Designing a minibinder for a polysaccharide biosynthesis domain-containing protein

How can a small protein hold a surface that is partly oily and partly charged? The site on this target, a polysaccharide biosynthesis domain-containing protein from Eumetazoa, mixes hydrophobic and polar helical side chains with a lysine-bearing loop. A binder must cover the oily parts without stranding polar groups away from water. All structures and binding outcomes here are computed, and none is measured.

Target sequence: SILQEPADKFGNDPSVEMMWAVKAYEHAETYFNILISVDPTKLKLCKLDNELYSKFRGKFKDLKIDKIVENDIKSEEAKQQWREFCEEFNSQVADWNMATLLRLDSSLDVSEHNTIIVPRTQFLAIEIARNREGLNSDLRTKYSPKRIKDSNNEPTEK

Starting binder, 66 residues: MSSQEKFLKKLAKKILSEDYEKVMKKFKENGEAEFEVALDEDDEDNAYIVILDKKEYFEILSYLEQ

Modelled complex:
């Protein structure tokens, strides 16, 4: 599967695996901070944003992505479907198969228990859909207290 | 500086680097303008695109004027 091929090339070298994990966590934290800095419905994640969204909902019409259910990613059927989806973009999406951290529950911050490793193309498809479908739109209010103060919400001292 | 403040300052610097009259023309014609922001200088292929209206444009620029 896609998830095991990077491990075969790099996963047996602990120092390479650690450096890669650090970059993946830095990306996840950076992306979350973007989501709480601007309106997510006005954010494009790549130049193929429209194409990824259209293909995603064409193939996964009713997939619930507000909170990722393990079988929707890890079952053998799900792995095959996602492999087919991601491979359609292998020449069009930069780093299409790079392991990327995806939040499981879109209403929550990045954390060890709220992330799963997926190919970059899968990350893009799901997060583009989350942004367009309003699933990331409440994060600014929930996690950006300074903006809550500016809109006359309850202040915090921290 | 928080990570949120760090991103907003990078976006403000990108906005300032664009031709002002060209940006104002986009607001007049389209109501919005797009700005490409690469957060990792070594990975420009994975840049984000932020869409702003004129009000948001000036709000973000205020981070540079302090």
């Amino acid at each position: 599967s896609i998830l095991q091929e990077p491990a075969d090339k790099f996963g047996n070298d602990p120092s390479v695996e650690m450096m890669w994990a650090v970059k993946a966590y830095e990306h996840a934290e950076t992306y979350f901070n973007i989501l709480i800095s601007v309106d997510p419905t006005k954010l494009k994640l790549c130049k193929l944003d429209n194409e990824l969204y259209s293909k995603f909902r064409g193939k996964f019409k009713d997939l619930k992505i507000d909170k990722i259910v393990e079988n929707d990613i890890k079952s053998e059927e799900a792995k095959q479907q996602w492999r087919e989806f991601c491979e359609e973009f292998n020449s069009q999406v930069a780093d299409w198969n790079m392991a990327t951290l995806l939040r499981l529950d879109s209403s929550l911050d990045v954390s060890e228990h709220n992330t799963i490793i997926v190919p970059r193309t899968q990350f893009l498809a799901i997060e583009i859909a989350r942004n367009r479908e309003g699933l990331n739109s409440d994060l600014r209010t929930k996690y950006s207290p300074k903006r809550i103060k500016d809109s006359n919400n309850e202040p915090t001292e921290k | 500086m928080s990570s949120q403040e760090k991103f907003l300052k990078k976006l403000a610097k990108k906005i300032l680097s664009e031709d002002y009259e060209k940006v104002m023309k986009k607001f007049k014609e389209n109501g919005e303008a797009e700005f490409e922001v690469a957060l990792d200088e070594d990975d420009e292929d994975n840049a984000y695109i932020v869409i702003l209206d004129k009000k948001e444009y000036f709000e973000i620029l205020s981070y540079l004027e302090q």

At the start, binder S3, Q4, F7 and L8 in the first helix meet the target around N33 to S37. The binder's second strand pairs its backbone with target K42 and K44, and carries Y48 against target Y31, I34, L43 and L45. Every replacement is made in the binder, and each variant is compared with the working design, the best one so far.

E41P with I51T: good idea or bad idea for binding?

Result: Good idea; predicted affinity rises, and this becomes the working design. Strand residue 51 still packs against target K42, but a hydrogen bond from threonine to that residue's backbone replaces the backbone pairing. A small polar side chain may suit this strand edge. Loop position 41 has no lasting contact either way, and binder D53 and E56 lose their salt bridges to K42. Neither replacement can be credited alone.

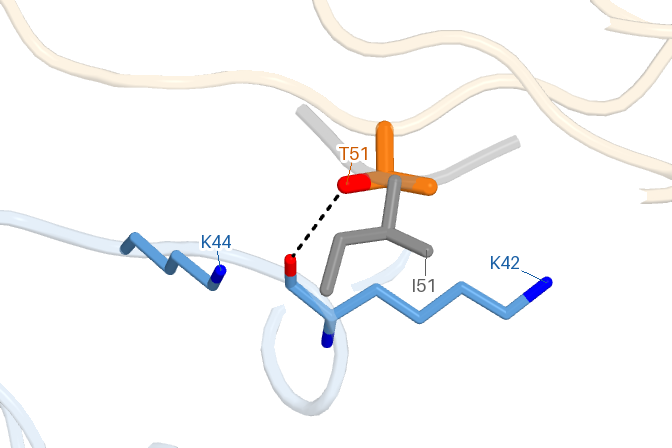
I51T beside target K42 and K44, with the old side chain gray, the new one orange and target residues blue. The close-ups each come from a single predicted structure, whose polar contacts are dashed; the text follows the consensus of the predictions, so the two can differ.

Is the combination of F7M, L8V and I49L neutral for binding?

Result: No, it is predicted to be highly detrimental. In the first helix, F7 lies across target T30, N33, I34 and S37, whereas methionine reaches only T30 and N33. V8 merely grazes S37, where leucine packs. Strand residue 49 keeps its backbone pairing with target K44. Thinner helix packing is a plausible cause.

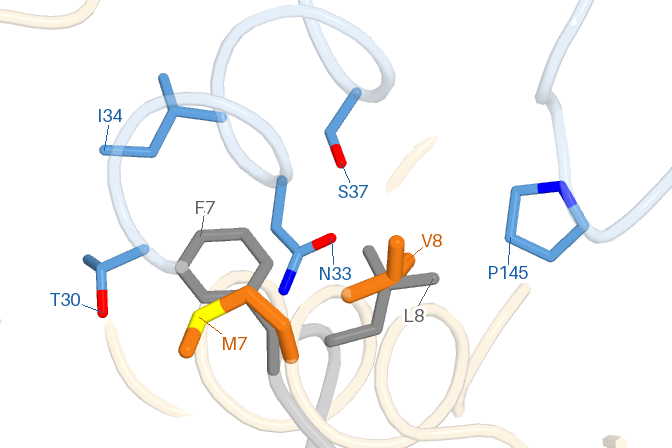
F7M and L8V near target T30, N33, I34, S37 and P145.

Are L8V and E59A bad news for binding?

Result: Yes, predicted binding suffers badly. Valine again pulls back from target S37, and A59 in the third helix gives up glutamate's faint touch on target I148. The binder shifts, losing the S3 hydrogen bond to target N33 and the F7 packing on N33 and S37. Two poor variants share L8V, which makes it a suspect without isolating it.

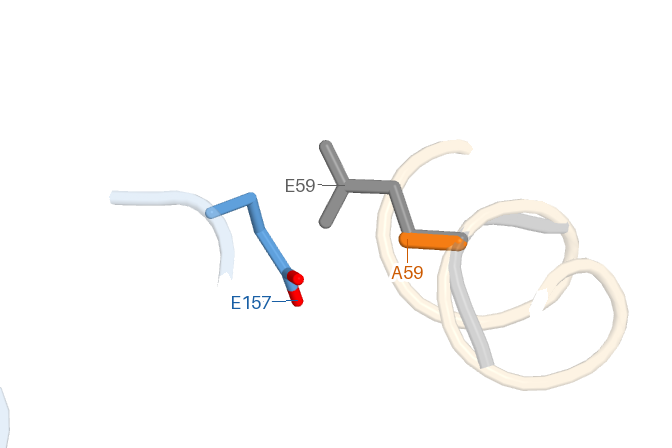
E59A near target E157, with the old binder laid onto the new pose.

How would you characterise the impact of D45V and T51E on the bound state?

Result: The modelled bound state is greatly destabilised. Loop residue V45 packs on target A94, which aspartate only brushes. E51 gains a salt bridge to target K44 but loses threonine's hydrogen bond to the K42 backbone. Binder N46 also lets go of target D95 and R120. The new contacts apparently fail to repay these losses.

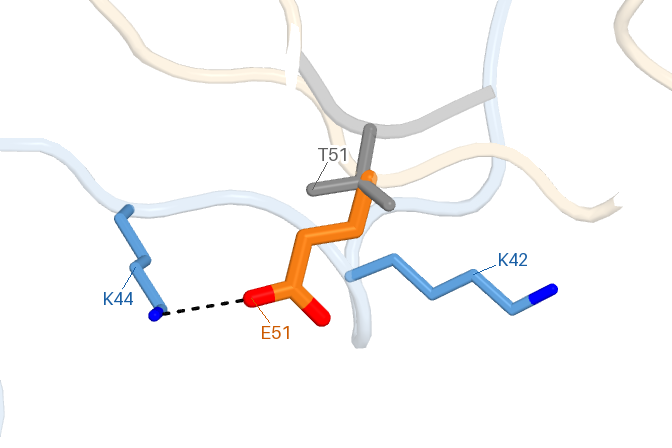
T51E beside target K42 and K44.

Is the D40L and E59A variant worse at binding than the working design?

Result: Yes, far worse in the prediction. Leucine at loop position 40 gives up aspartate's salt bridge to target K23 and finds no steady partner. A59 packs on target I148 this time, but binder Q4 and Y48 lose hydrogen bonds to the target I36 backbone and H27. The lost polar contacts may outweigh that small gain.

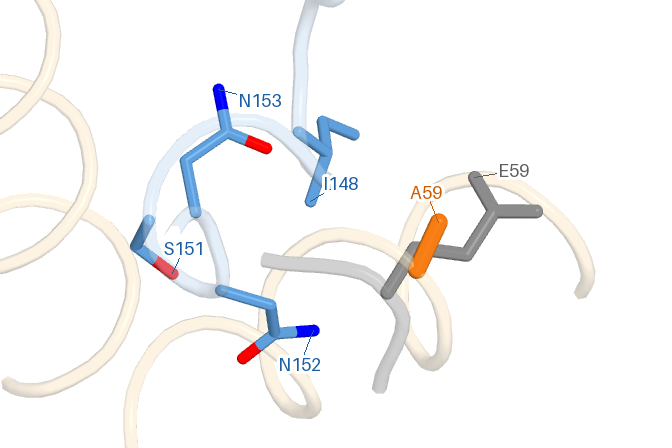
E59A near target I148, S151, N152 and N153.

Do L39A and I49T favour or disfavour binding to the target?

Result: They favour it in the model, and both are carried forward. Loop residue L39 packs on target H27 and T30, while alanine only skims these and E26. T49 preserves the backbone pairing and packing with target K44. Threonine generally suits strands, but the contacts do not explain the gain.

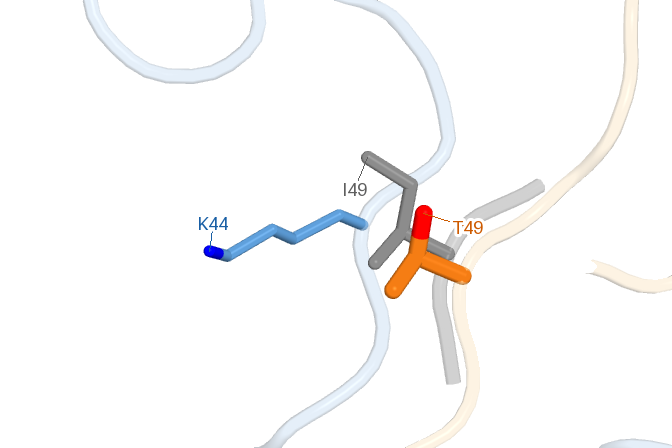
I49T beside target K44.

Y48N with E56M: good idea or bad idea?

Result: Bad idea; predicted binding drops sharply, and no reliable bound arrangement emerges. In the working design, Y48 hydrogen-bonds to target H27 and packs against H27, Y31, I34 and L45. Asparagine is probably too small and polar to fill that space. Methionine also cannot make the salt bridge from third-helix E56 to target R140.

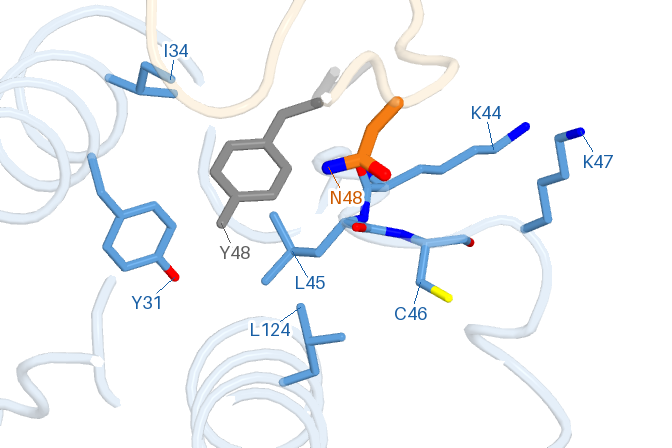
Y48N laid onto the earlier design's pose, near target Y31, I34, K44, L45 and L124.

Are F7Y, F27M and G31F neutral as far as binding goes?

Result: No, they are computed to be very harmful, leaving the binder's placement uncertain. Tyrosine adds a hydroxyl to a ring that fits against target T30, N33, I34 and S37. Binder F27, in the second helix, and G31, in a loop, have no stable target contacts, but replacing them could disturb the fold. Either explanation is possible.

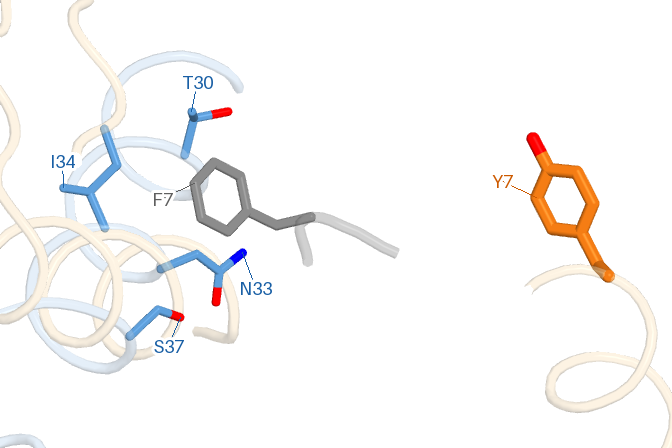
F7Y laid onto the earlier design's pose, near target T30, N33, I34 and S37.

Do Y48R and K55M spell bad news for binding?

Result: Yes, expected binding falls steeply, with no dependable model of the complex. Arginine puts a flexible, charged chain where tyrosine's ring meets target H27, Y31, I34 and L45. Binder K55, in the third helix, has no steady target contact to lose. Together with the Y48N variant, this suggests that the largely hydrophobic patch wants a ring.

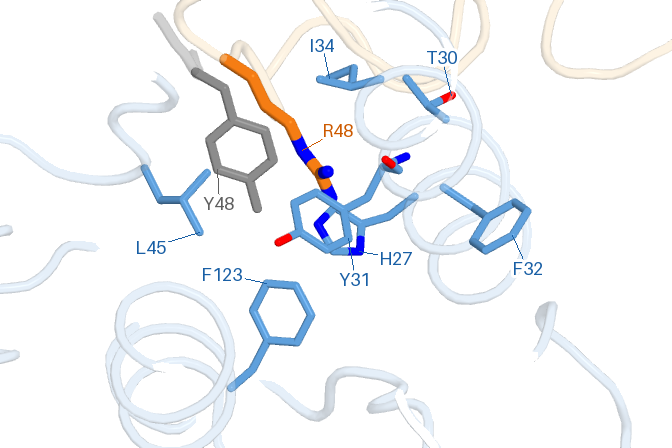
Y48R laid onto the earlier design's pose, near target H27, Y31, I34, L45 and F123.

What impact do Q4H, K25R and A47T have on the bound state?

Result: It is predicted to be stabilised, and this becomes the working design. Q4 hydrogen-bonds to target S37, S144 and the I36 backbone. Histidine keeps the S37 bond and spreads its packing from I36 to N33, S144 and P145. Positions 25 and 47 stay clear of the target, and binder N46 loses contact with target R120. The broader packing is a likely contributor, though it is not tested alone.

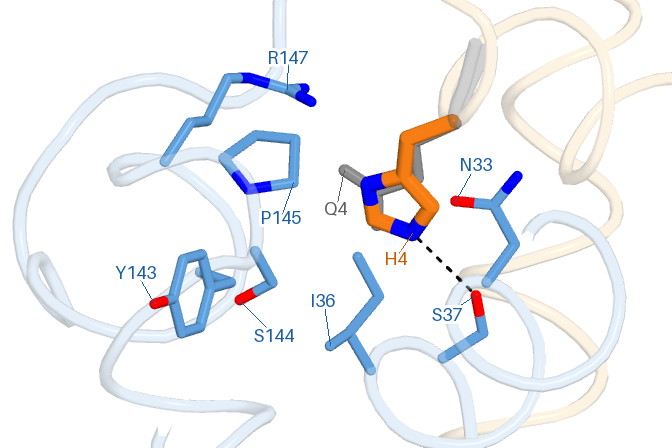
Q4H among target N33, I36, S37, S144 and P145.

Does the H4F, E32M and Y63F variant bind worse than the working design?

Result: Yes, it is modelled as worse. F4 still packs on target N33, I36 and S144, but loses P145 and cannot hydrogen-bond to S37. Loop residue M32 forfeits glutamate's salt bridge to target K42, and F63 in the third helix leaves target I148. The binder also shifts. All three replacements remove polar groups, which this partly polar surface may need.

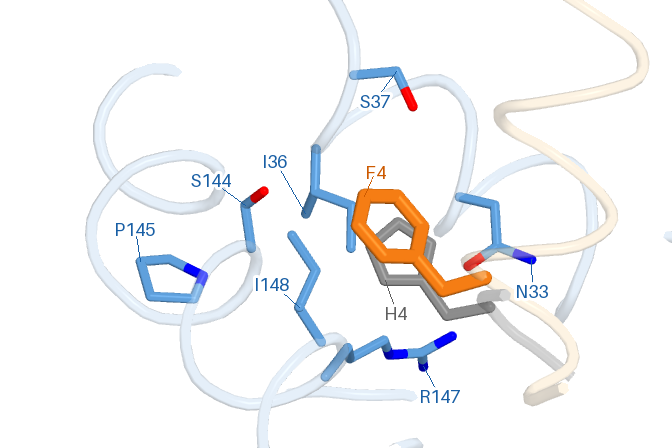
H4F among target N33, I36, S37, S144 and P145.

Is binding favoured or disfavoured by L8R and I60M?

Result: It is strongly disfavoured in the prediction. L8 by now only brushes target S37, whereas arginine packs on S37 and P145 and hydrogen-bonds to the Y143 backbone. M60 in the third helix, like isoleucine, makes only glancing contact. The binder moves, and its S3 loses hydrogen bonds to target E29 and N33. Arginine's reach may come at the price of the helix's seating.

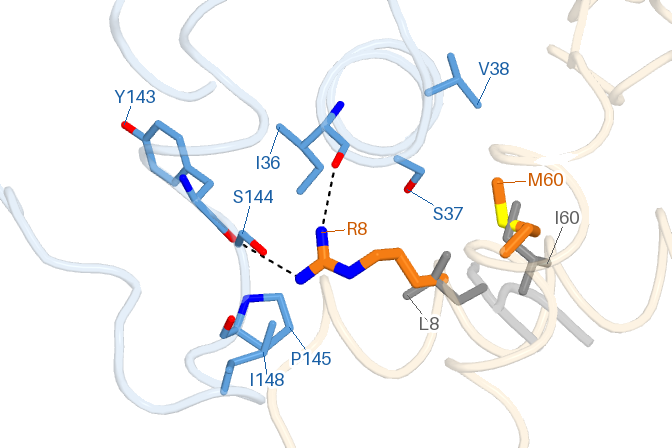
L8R and I60M near target S37, V38, Y143 and P145.

V37S, A39L and D40E: a good or a bad idea for binding?

Result: A bad one; computed affinity falls a long way. Serine in the first strand loses valine's light touch on target I34, while loop residues L39 and E40 only graze the target around H27. The binder slides, and its S3, H4 and P41 lose packing on target E29, N33 and E26, respectively. A weakened strand or a crowded loop could be responsible.

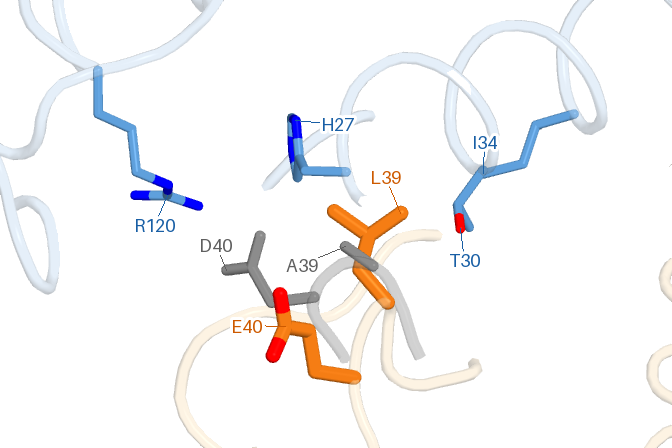
A39L and D40E near target H27, T30, I34 and R120.

Is making S3D, H4Q and Y63S a neutral change?

Result: No, the model finds it severely detrimental. S3 hydrogen-bonds to target E29 and N33; aspartate loses those bonds and sets a negative charge beside E29. Q4 retains packing only on target I36 and hydrogen-bonds to S144 instead of S37. S63 no longer reaches target I148, and the binder shifts. Charge repulsion and reduced packing probably both contribute.

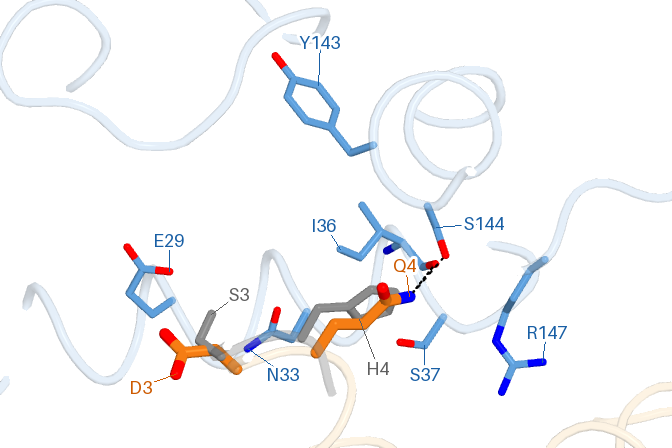
H4Q and S3D near target E29, N33, I36, S37 and S144.

Is the pair L8H and D43A bad news for binding?

Result: Yes, predicted binding suffers heavily. Where leucine hardly reaches the target, H8 hydrogen-bonds to S37 and packs on P145. But the binder repositions, and its H4 loses its own S37 bond and its packing on target S144, so the histidines may compete. Loop position 43 has no persistent contact before or after.

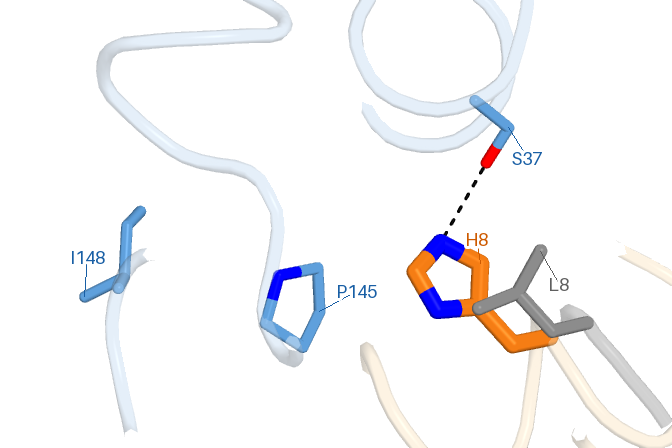
L8H near target S37, P145 and I148.

How do F35V, A39P and T51I affect the bound state?

Result: The computed bound state is greatly destabilised. P39 packs on target H27 and T30 more than alanine does, and I51 adds target K44 to its K42 packing, although binder L52 loses target V38. First-strand position 35 stays off the target, so shrinking it may weaken the fold. The contacts alone do not account for so large a drop.

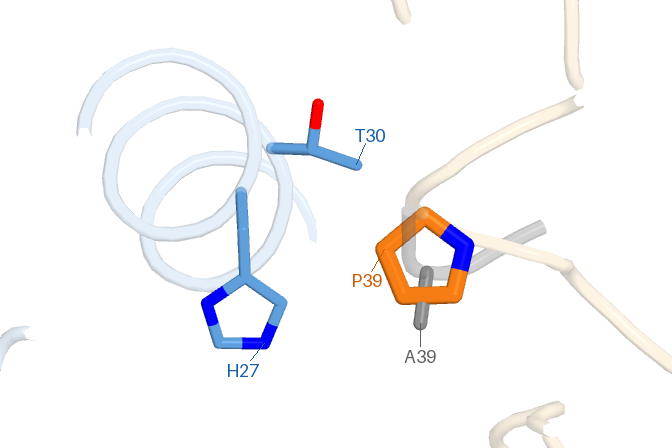
A39P beside target H27 and T30.

The best design overall carries Q4H, K25R, L39A, E41P, A47T, I49T and I51T. It is predicted to bind far better than the start, with a confidently modelled interface.

Final binder: MSSHEKFLKKLAKKILSEDYEKVMRKFKENGEAEFEVAADPDDEDNTYTVTLDKKEYFEILSYLEQ

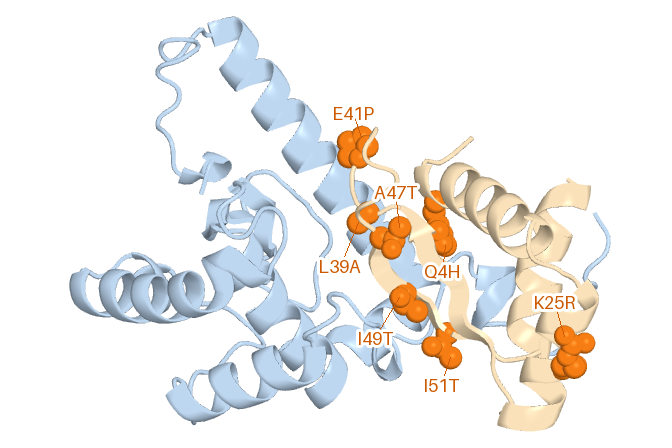
The final complex, with the target pale blue, the binder pale orange and side chains that differ from the start as orange spheres.

So what does this target want? Replacements come in groups, so preferences at single positions are inferences. In the binder's first helix, the predictions favour a small, uncharged hydrogen-bonder at 3 for target E29 and N33, histidine at 4 to pack while bonding to S37, phenylalanine at 7 over I34, and leucine kept at 8. In the second strand, they favour tyrosine at 48 against target H27, Y31 and L45, backbone pairing from 49 to K44, threonines at 49 and 51, and hydrophobic V50 and L52 over V38. Around the rim, the favoured design sets acidic E32, E34 and E56 against target K42, K44 and R140, rests Y63 on I148, and keeps position 39 small.

The predictions argue against losing the rings at 7 and 48, placing an acid beside target E29, stripping the rim's salt bridges, and adding local contacts that unseat the first helix.